# A minibinder interface with a Flavobacteriales DUF4325 protein

The target is a DUF4325 domain-containing protein from Flavobacteriales.

Target sequence: MEINLGDFKNSYSSVFTGRPQGKLARQKLNLDKIDNSSEVIYVIIPDGVSSINPSFFLGLFFDSYKKLKDKFNTKYKFKFLSNNPETINVLQENINDALRNAHNSVNVDFNNLFKL

Starting minibinder sequence: SELEKEKKKEEKKKKKAIKIYKKKEKKYAAGGSLKDRKAFILARVVRLMLEKLGIMPDLALETAEEYVKKL

Modelled complex:
């Protein structure tokens, strides 16, 4: 199954931004239902996108990450339509930064937090 | 680079959030009500998540709110 994020980008912008916009995209795509399925989801990042803000990504996927944890990367595969390797690297780094934040948030040990 | 600009912008947001939650922590420290004690714990947990775990401010707040809700 494929989902294309192009529908959730402002036509005058090359950037996905805003956590509320990510949450709206999640609602419109019905990802809560999709996360219950066994399907692998290919997330299409259209050509012309230069950046995915981590807040937008987490608005869209943090609830999926909380549910799936280590299985998130098995469930969701990212496909970049850009032909520019530097753009692909930036987009991949944006996603990696968001996933790192999600991992750290899910694995908080509140009993040890006050020792740090 | 654009990536470096984004990283600097996010770090500035985190530092600003740390200052805000430190102030809230002090504000609610002397409160005696259950509401004030929950606000203190929330502010303290968010600050620690930002400072010690490097978690983004809006995610830290969301995670901390879920924690405090269970208290």
């Amino acid at each position: 199954m494929e989902i294309n994020l192009g529908d959730f980008k402002n036509s005058y912008s090359s950037v996905f931004t805003g956590r509320p916009q990510g949450k709206l995209a999640r609602q419109k795509l019905n990802l809560d239902k999709i996360d219950n399925s066994s399907e692998v989801i290919y997330v299409i990042i259209p050509d012309g996108v230069s950046s995915i803000n981590p807040s937008f990504f987490l608005g869209l996927f943090f609830d999926s990450y909380k549910k799936l944890k280590d299985k998130f990367n098995t469930k969701y595969k990212f496909k970049f339509l850009s032909n520019n390797p530097e753009t692909i690297n930036v987009l991949q780094e944006n996603i990696n930064d968001a996933l790192r934040n999600a991992h750290n948030s899910v694995n908080v040990d509140f009993n040890n937090l006050f020792k740090l | 680079s654009e990536l470096e600009k984004e990283k600097k912008k996010e770090e500035k947001k985190k530092k600003k959030a740390i200052k805000i939650y430190k102030k809230k922590e002090k504000k609610y420290a002397a409160g005696g009500s259950l509401k004030d004690r929950k606000a203190f714990i929330l502010a303290r947990v968010v600050r620690l998540m930002l400072e010690k775990l490097g978690i983004m401010p809006d995610l830290a707040l969301e995670t901390a709110e879920e924690y405090v809700k269970k208290l």

All structures and binding outcomes here are computed predictions, and none has been measured in an assay.

## Helix 2 and the target's C-terminal segment

The first variant carries K52R in binder helix 2, where the lysine rests against target L116. Predicted binding is about the same, so the starting design remains the parent sequence, the best design so far and the basis for each new variant. The arginine keeps the L116 contact and adds hydrogen bonds to the backbone of target L113 and K115, which may do little more than replace bonds to water.

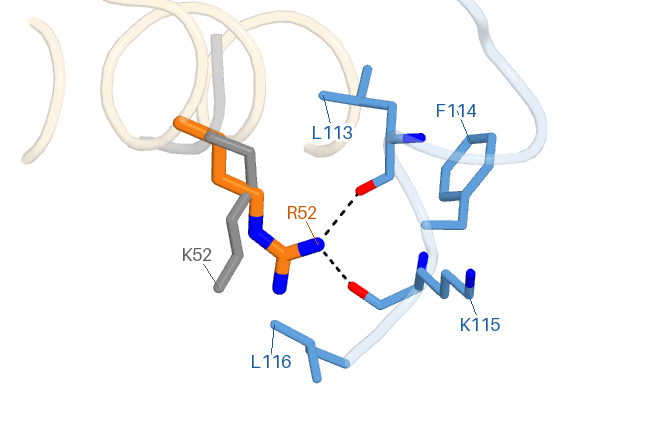
K52R beside target L113, F114, K115 and L116, with the old side chain in gray, the new one in orange and target residues in blue. Here and below, any dashes link polar atoms that lie close in one sampled model; only those that persist from model to model count as bonds in the text.

One turn away, L48R replaces a leucine that lies against target L113 and F114. The edit is predicted to be tolerated, without a gain, and is not kept. Arginine contacts target L113 and L116, while binder I41 takes up F114. The arginine's long aliphatic stem probably substitutes for part of the leucine.

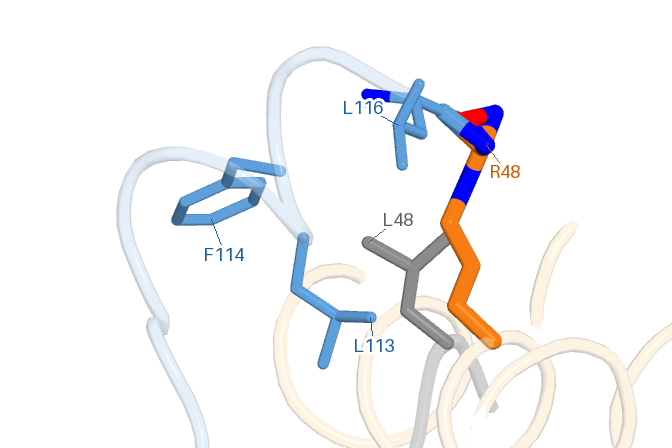
L48R with target L113, F114 and L116.

## Helix 3 and the loop before it

Y67D changes a helix 3 tyrosine that sits against target F110. The modelled interaction gets weaker, and the tyrosine stays. Aspartate still reaches F110, but a small, charged side chain is probably a poor partner for a phenyl ring. Binder L48 also loses contact with target F114.

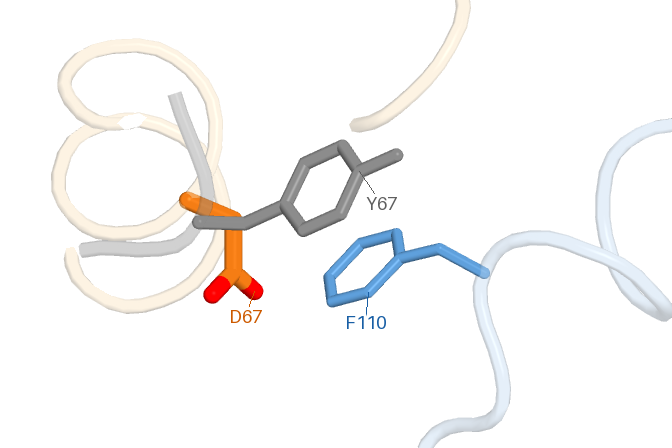
Y67D next to target F110.

In I55K+E62R, the original loop isoleucine touches target N104 and S105, while the helix 3 glutamate forms a salt bridge with target R19 and lies near target F62 and D63. The pair is predicted to impair binding severely and is dropped. No reliable bound arrangement emerges. Repulsion between the new arginine and target R19 is a plausible cause, but it cannot be separated from the loop edit.

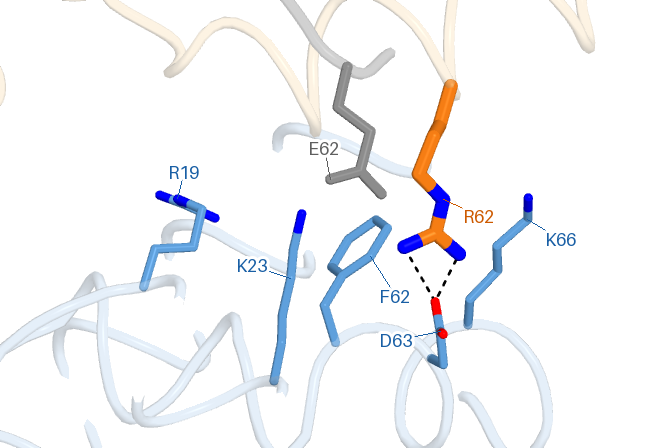
E62R among target R19, K23, F62, D63 and K66.

## Helix 1 and the target helix around E93

K7R alters a helix 1 lysine that only grazes target E93. It is predicted to strengthen binding and enters the parent sequence. The arginine forms salt bridges with both E93 and D97 of the target. Since the charge is unchanged, the benefit likely comes from reach and shape: a broad guanidinium group can span carboxylates one helical turn apart.

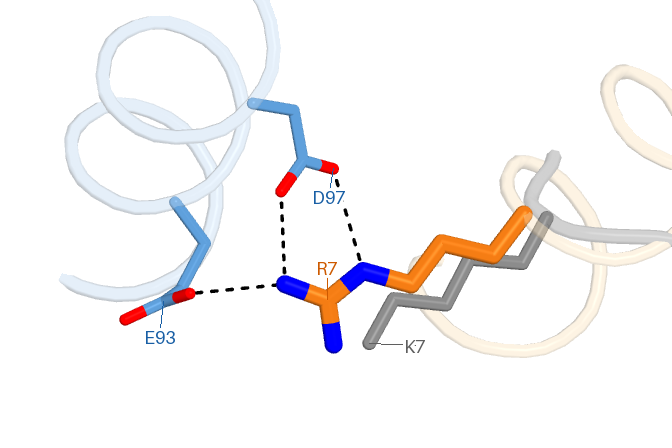
K7R with target E93 and D97.

## The helix 2–helix 3 face and its borders

V45A+D58E shortens a helix 2 valine that contacts target F110 and F114, and lengthens a helix 3 aspartate that makes a salt bridge with target R19 and a hydrogen bond with target S55. The modelled interaction gets stronger, and both edits are carried forward.

The alanine retains only F114, while the glutamate keeps the S55 bond and lies along R19 without the salt bridge. Binder M49, M56 and T63 gain contacts with target V108, L58 and F110, respectively. The surfaces may be settling closer together, although neither edit can be credited alone.

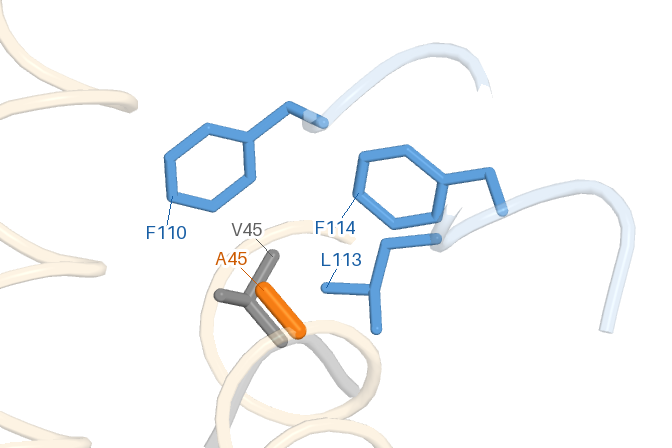
V45A with target F110, L113 and F114.

E6S+I55N replaces a helix 1 glutamate hydrogen-bonded to target S51 and N94, along with the loop isoleucine beside target N104 and S105. Predicted binding hardly changes, and the parent sequence stands. The serine finds no lasting partner, whereas the asparagine hydrogen-bonds to the backbone and side chain of target N101. Polar bonds gained in the loop may offset those lost on helix 1.

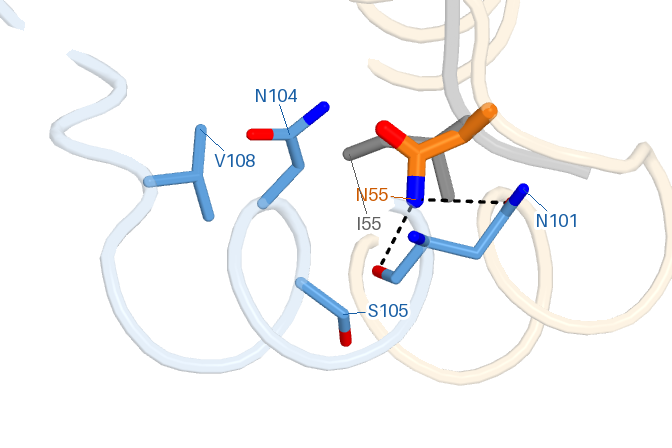
I55N with target N101, N104, S105 and V108.

M49A trims a helix 2 methionine that nestles against target V108 and F110. This single edit is predicted to be highly damaging and is discarded. The binder can no longer be placed on the target with confidence. Methionine probably fills a hydrophobic space against this target loop that a methyl group cannot span.

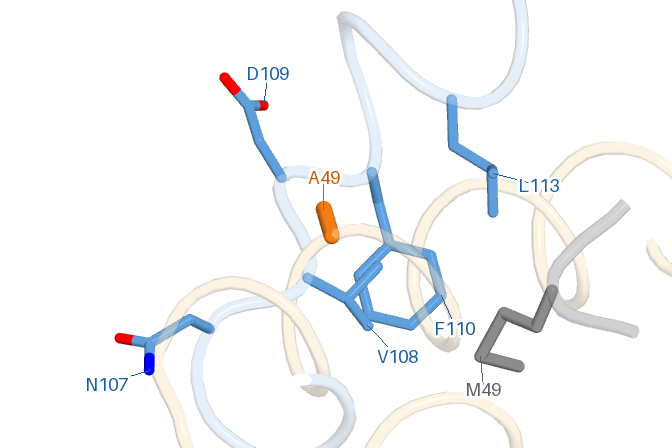
M49A, laid onto the parent's pose, with target N107, V108, D109, F110 and L113.

T63Y puts a large aromatic residue on helix 3, where threonine touches target F110. The modelled interaction gets much weaker, so the edit is not adopted. The tyrosine leaves F110 for target F62, K66, S105 and V106. Touching more residues need not mean fitting better, and the ring may be too bulky to let the helix sit well.

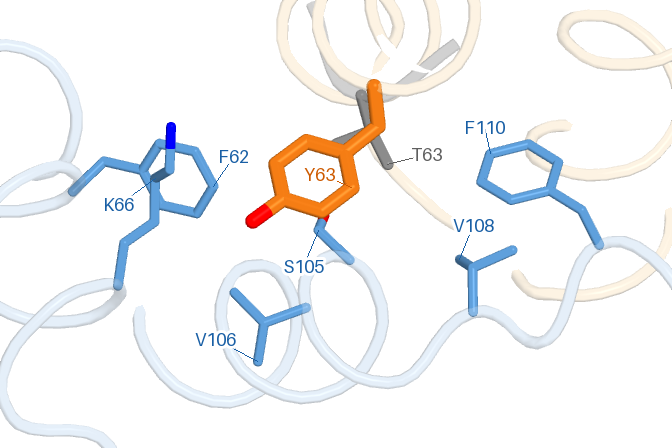
T63Y among target F62, K66, S105, V106, V108 and F110.

L59F+Y67F makes two changes on helix 3. The leucine contacts target L58, F62, N101 and S105, and the tyrosine contacts target F110 and F114. Together the edits are predicted to weaken binding greatly, and neither is kept. With no dependable model of the complex, the cause could be added bulk at binder position 59, the missing hydroxyl at 67, or their combination.

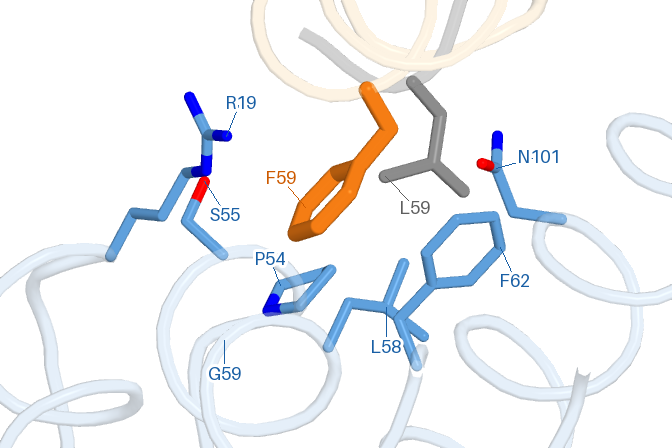
L59F with target residues including R19, L58, F62 and N101.

E58D+E66K shortens the binder glutamate beside target R19 and S55, and reverses the charge of binder E66, which forms a salt bridge with target K66. The variant is predicted to impair binding and is set aside. The aspartate makes only marginal contact with R19 and S55, and the new lysine sits near the target's own lysine. Both lost reach and charge repulsion could contribute.

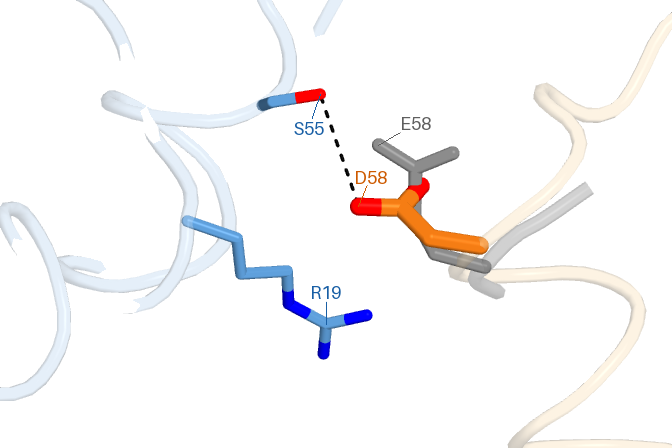
E58D with target R19 and S55.

## Helix 1 and position 48 of helix 2

R7Y+L48R replaces the arginine that bridges target E93 and D97, together with the leucine on target L113 and F114. The modelled interaction becomes far weaker, and the parent sequence is retained. The binder's placement is too uncertain to assign contacts. Because L48R alone is tolerated in the starting design, suspicion falls on tyrosine's inability to form the salt bridges, though R7Y is not tested alone.

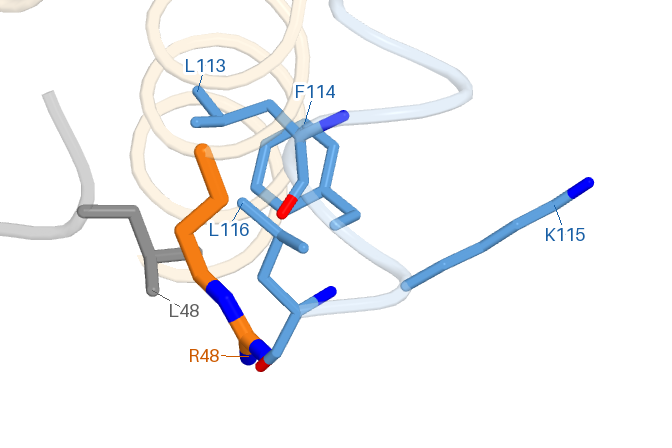
L48R, laid onto the parent's pose, with target L113, F114, K115 and L116.

Farther along helix 1, Y21L changes a residue with no persistent contact with the target. It is predicted to be neutral and is not carried forward. Leucine makes no regular contact either, which suggests that this position lies outside the binding surface.

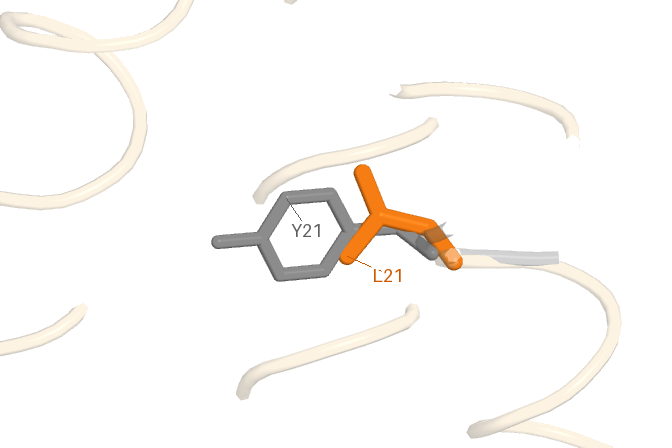
Y21L, with no target residue near enough to be drawn.

L3I+L48K edits a helix 1 leucine lying against target E93 and the helix 2 leucine lying against target L113 and F114. The combination is predicted to be severely damaging and is rejected. No well-defined complex is available to explain why. A β-branched isoleucine might disturb the start of helix 1, or lysine might cover the hydrophobic patch less well than arginine does.

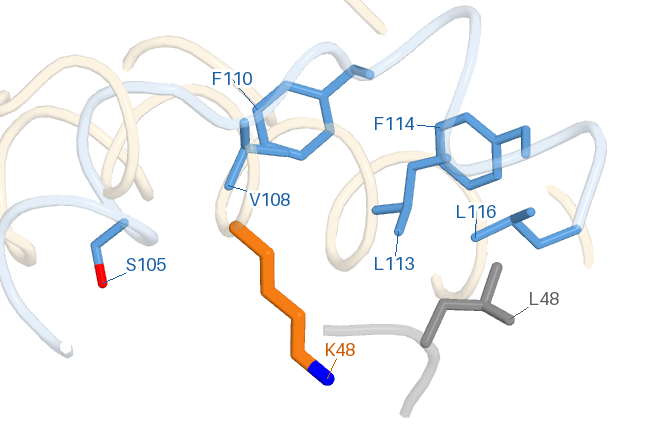
L48K, laid onto the parent's pose, with target residues including F110, L113, F114 and L116.

## Around target S55, F62 and S105

L59V+E66D shortens two helix 3 residues: the leucine amid target L58, F62, N101 and S105, and the glutamate paired with target K66. The modelled interaction gets weaker, and neither edit is kept. Aspartate preserves the salt bridge, but valine reaches only L58 and F62. The lost packing against N101 and S105 is a plausible cause, though the edits are not tested apart.

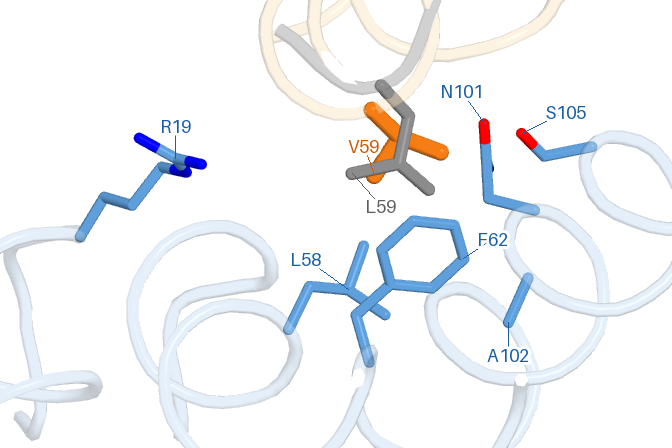
L59V with target R19, L58, F62, N101, A102 and S105.

L48Q+L59F replaces the leucine on target L113 and F114 and, again, the leucine touching target L58, F62, N101 and S105. The pair is predicted to be tolerated but no better, so the parent sequence is unchanged. Glutamine holds on to L113 alone, while phenylalanine contacts target R19, L58 and F62. A ring can apparently fit at binder position 59, so its bulk alone is unlikely to explain the result of L59F+Y67F.

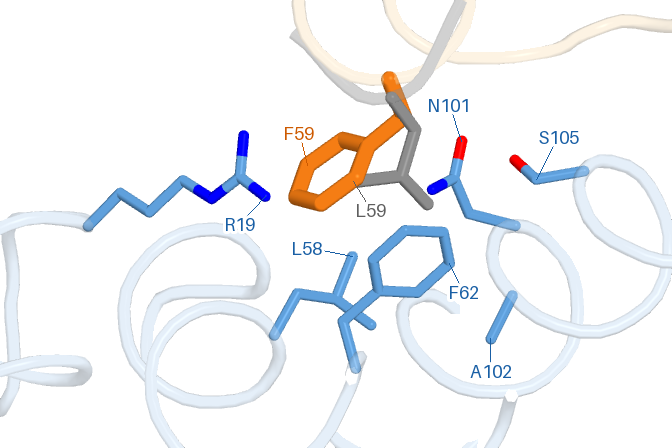
L59F with target R19, L58, F62, N101, A102 and S105.

K13R changes a helix 1 lysine that just brushes target S55. Predicted binding stays level, and the lysine remains. Arginine is no more engaged with S55, probably because it finds no acidic partners like those available to binder position 7.

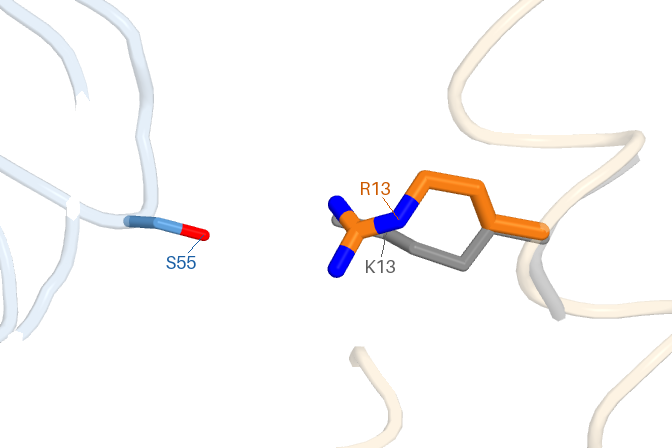
K13R near target S55.

L59Y substitutes tyrosine for the helix 3 leucine that meets target L58, F62, N101 and S105. The edit is predicted to weaken binding and is dropped. Tyrosine hydrogen-bonds to target R19 and the backbone of target L58 and G59, but gives up N101 and S105. Meanwhile, binder L3 loses target E93, and binder E6 loses target S51 and N94. Accommodating the hydroxyl may shift the binder at the expense of these helix 1 contacts.

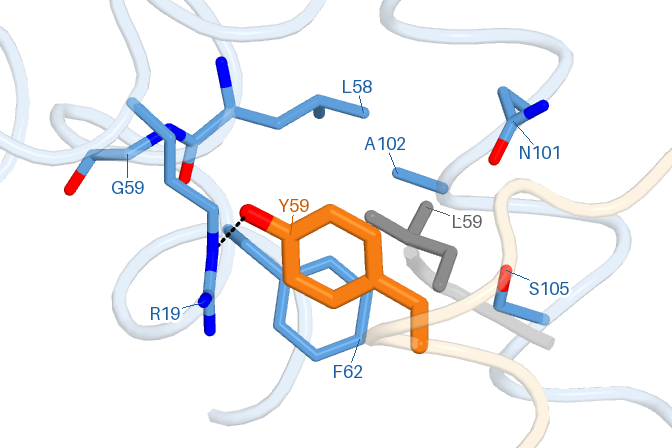
L59Y with target residues including R19, L58, G59 and F62.

E6Q+T63N introduces amides in place of the helix 1 glutamate bonded to target S51 and N94 and the helix 3 threonine against target F110. The pair is predicted to improve binding, and both edits are kept. Glutamine retains the bond to N94 only. Asparagine stays against F110 and hydrogen-bonds to both the backbone and the side chain of target S105, while binder E58 gains a salt bridge with target R19. A compact amide may suit this border between polar and hydrophobic surface, although the glutamine could also contribute.

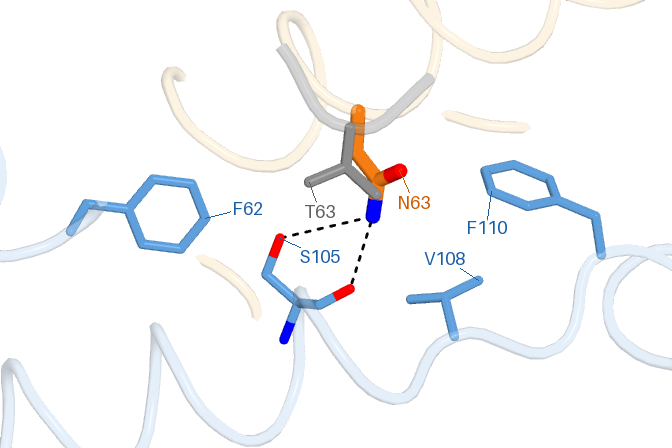
T63N with target F62, S105, V108 and F110.

## The whole interface

This last variant is the best overall. It differs from the start by E6Q+K7R+V45A+D58E+T63N and is predicted to bind far better, with a confidently modelled interface.

Final minibinder sequence: SELEKQRKKEEKKKKKAIKIYKKKEKKYAAGGSLKDRKAFILARAVRLMLEKLGIMPELALENAEEYVKKL

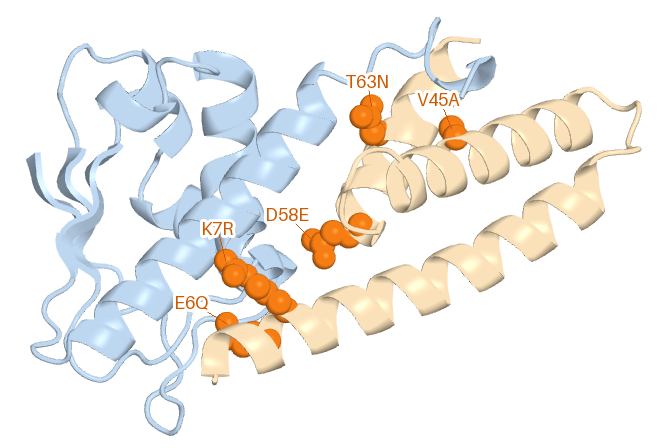
The final complex, with the target in pale blue, the binder in pale orange and the side chains that differ from the start as orange spheres.

The predictions favor a binder that covers target V108, F110, L113 and F114 with a largely hydrophobic face. The long side chain of binder M49 and the ring of Y67 have the clearest support, since alanine at 49 and aspartate at 67 are each predicted to be damaging. Alanine suffices at binder position 45. Position 48 accepts arginine or glutamine in some backgrounds, but leucine is the safer choice.

On helix 3, the predictions favor leucine at 59 against target L58 and F62, and a compact polar residue at 63 beside target S105. Tyrosine is best avoided at both positions, despite the new contacts it makes.

Around this core, the predictions favor complementary charges with enough reach: arginine at binder position 7 for target E93 and D97, glutamates at 58 and 62 for target R19, and an acidic residue at 66 near target K66. Removing binder R7 or placing a positive charge at binder position 62 or 66 appears unfavorable, although each is seen only alongside another edit.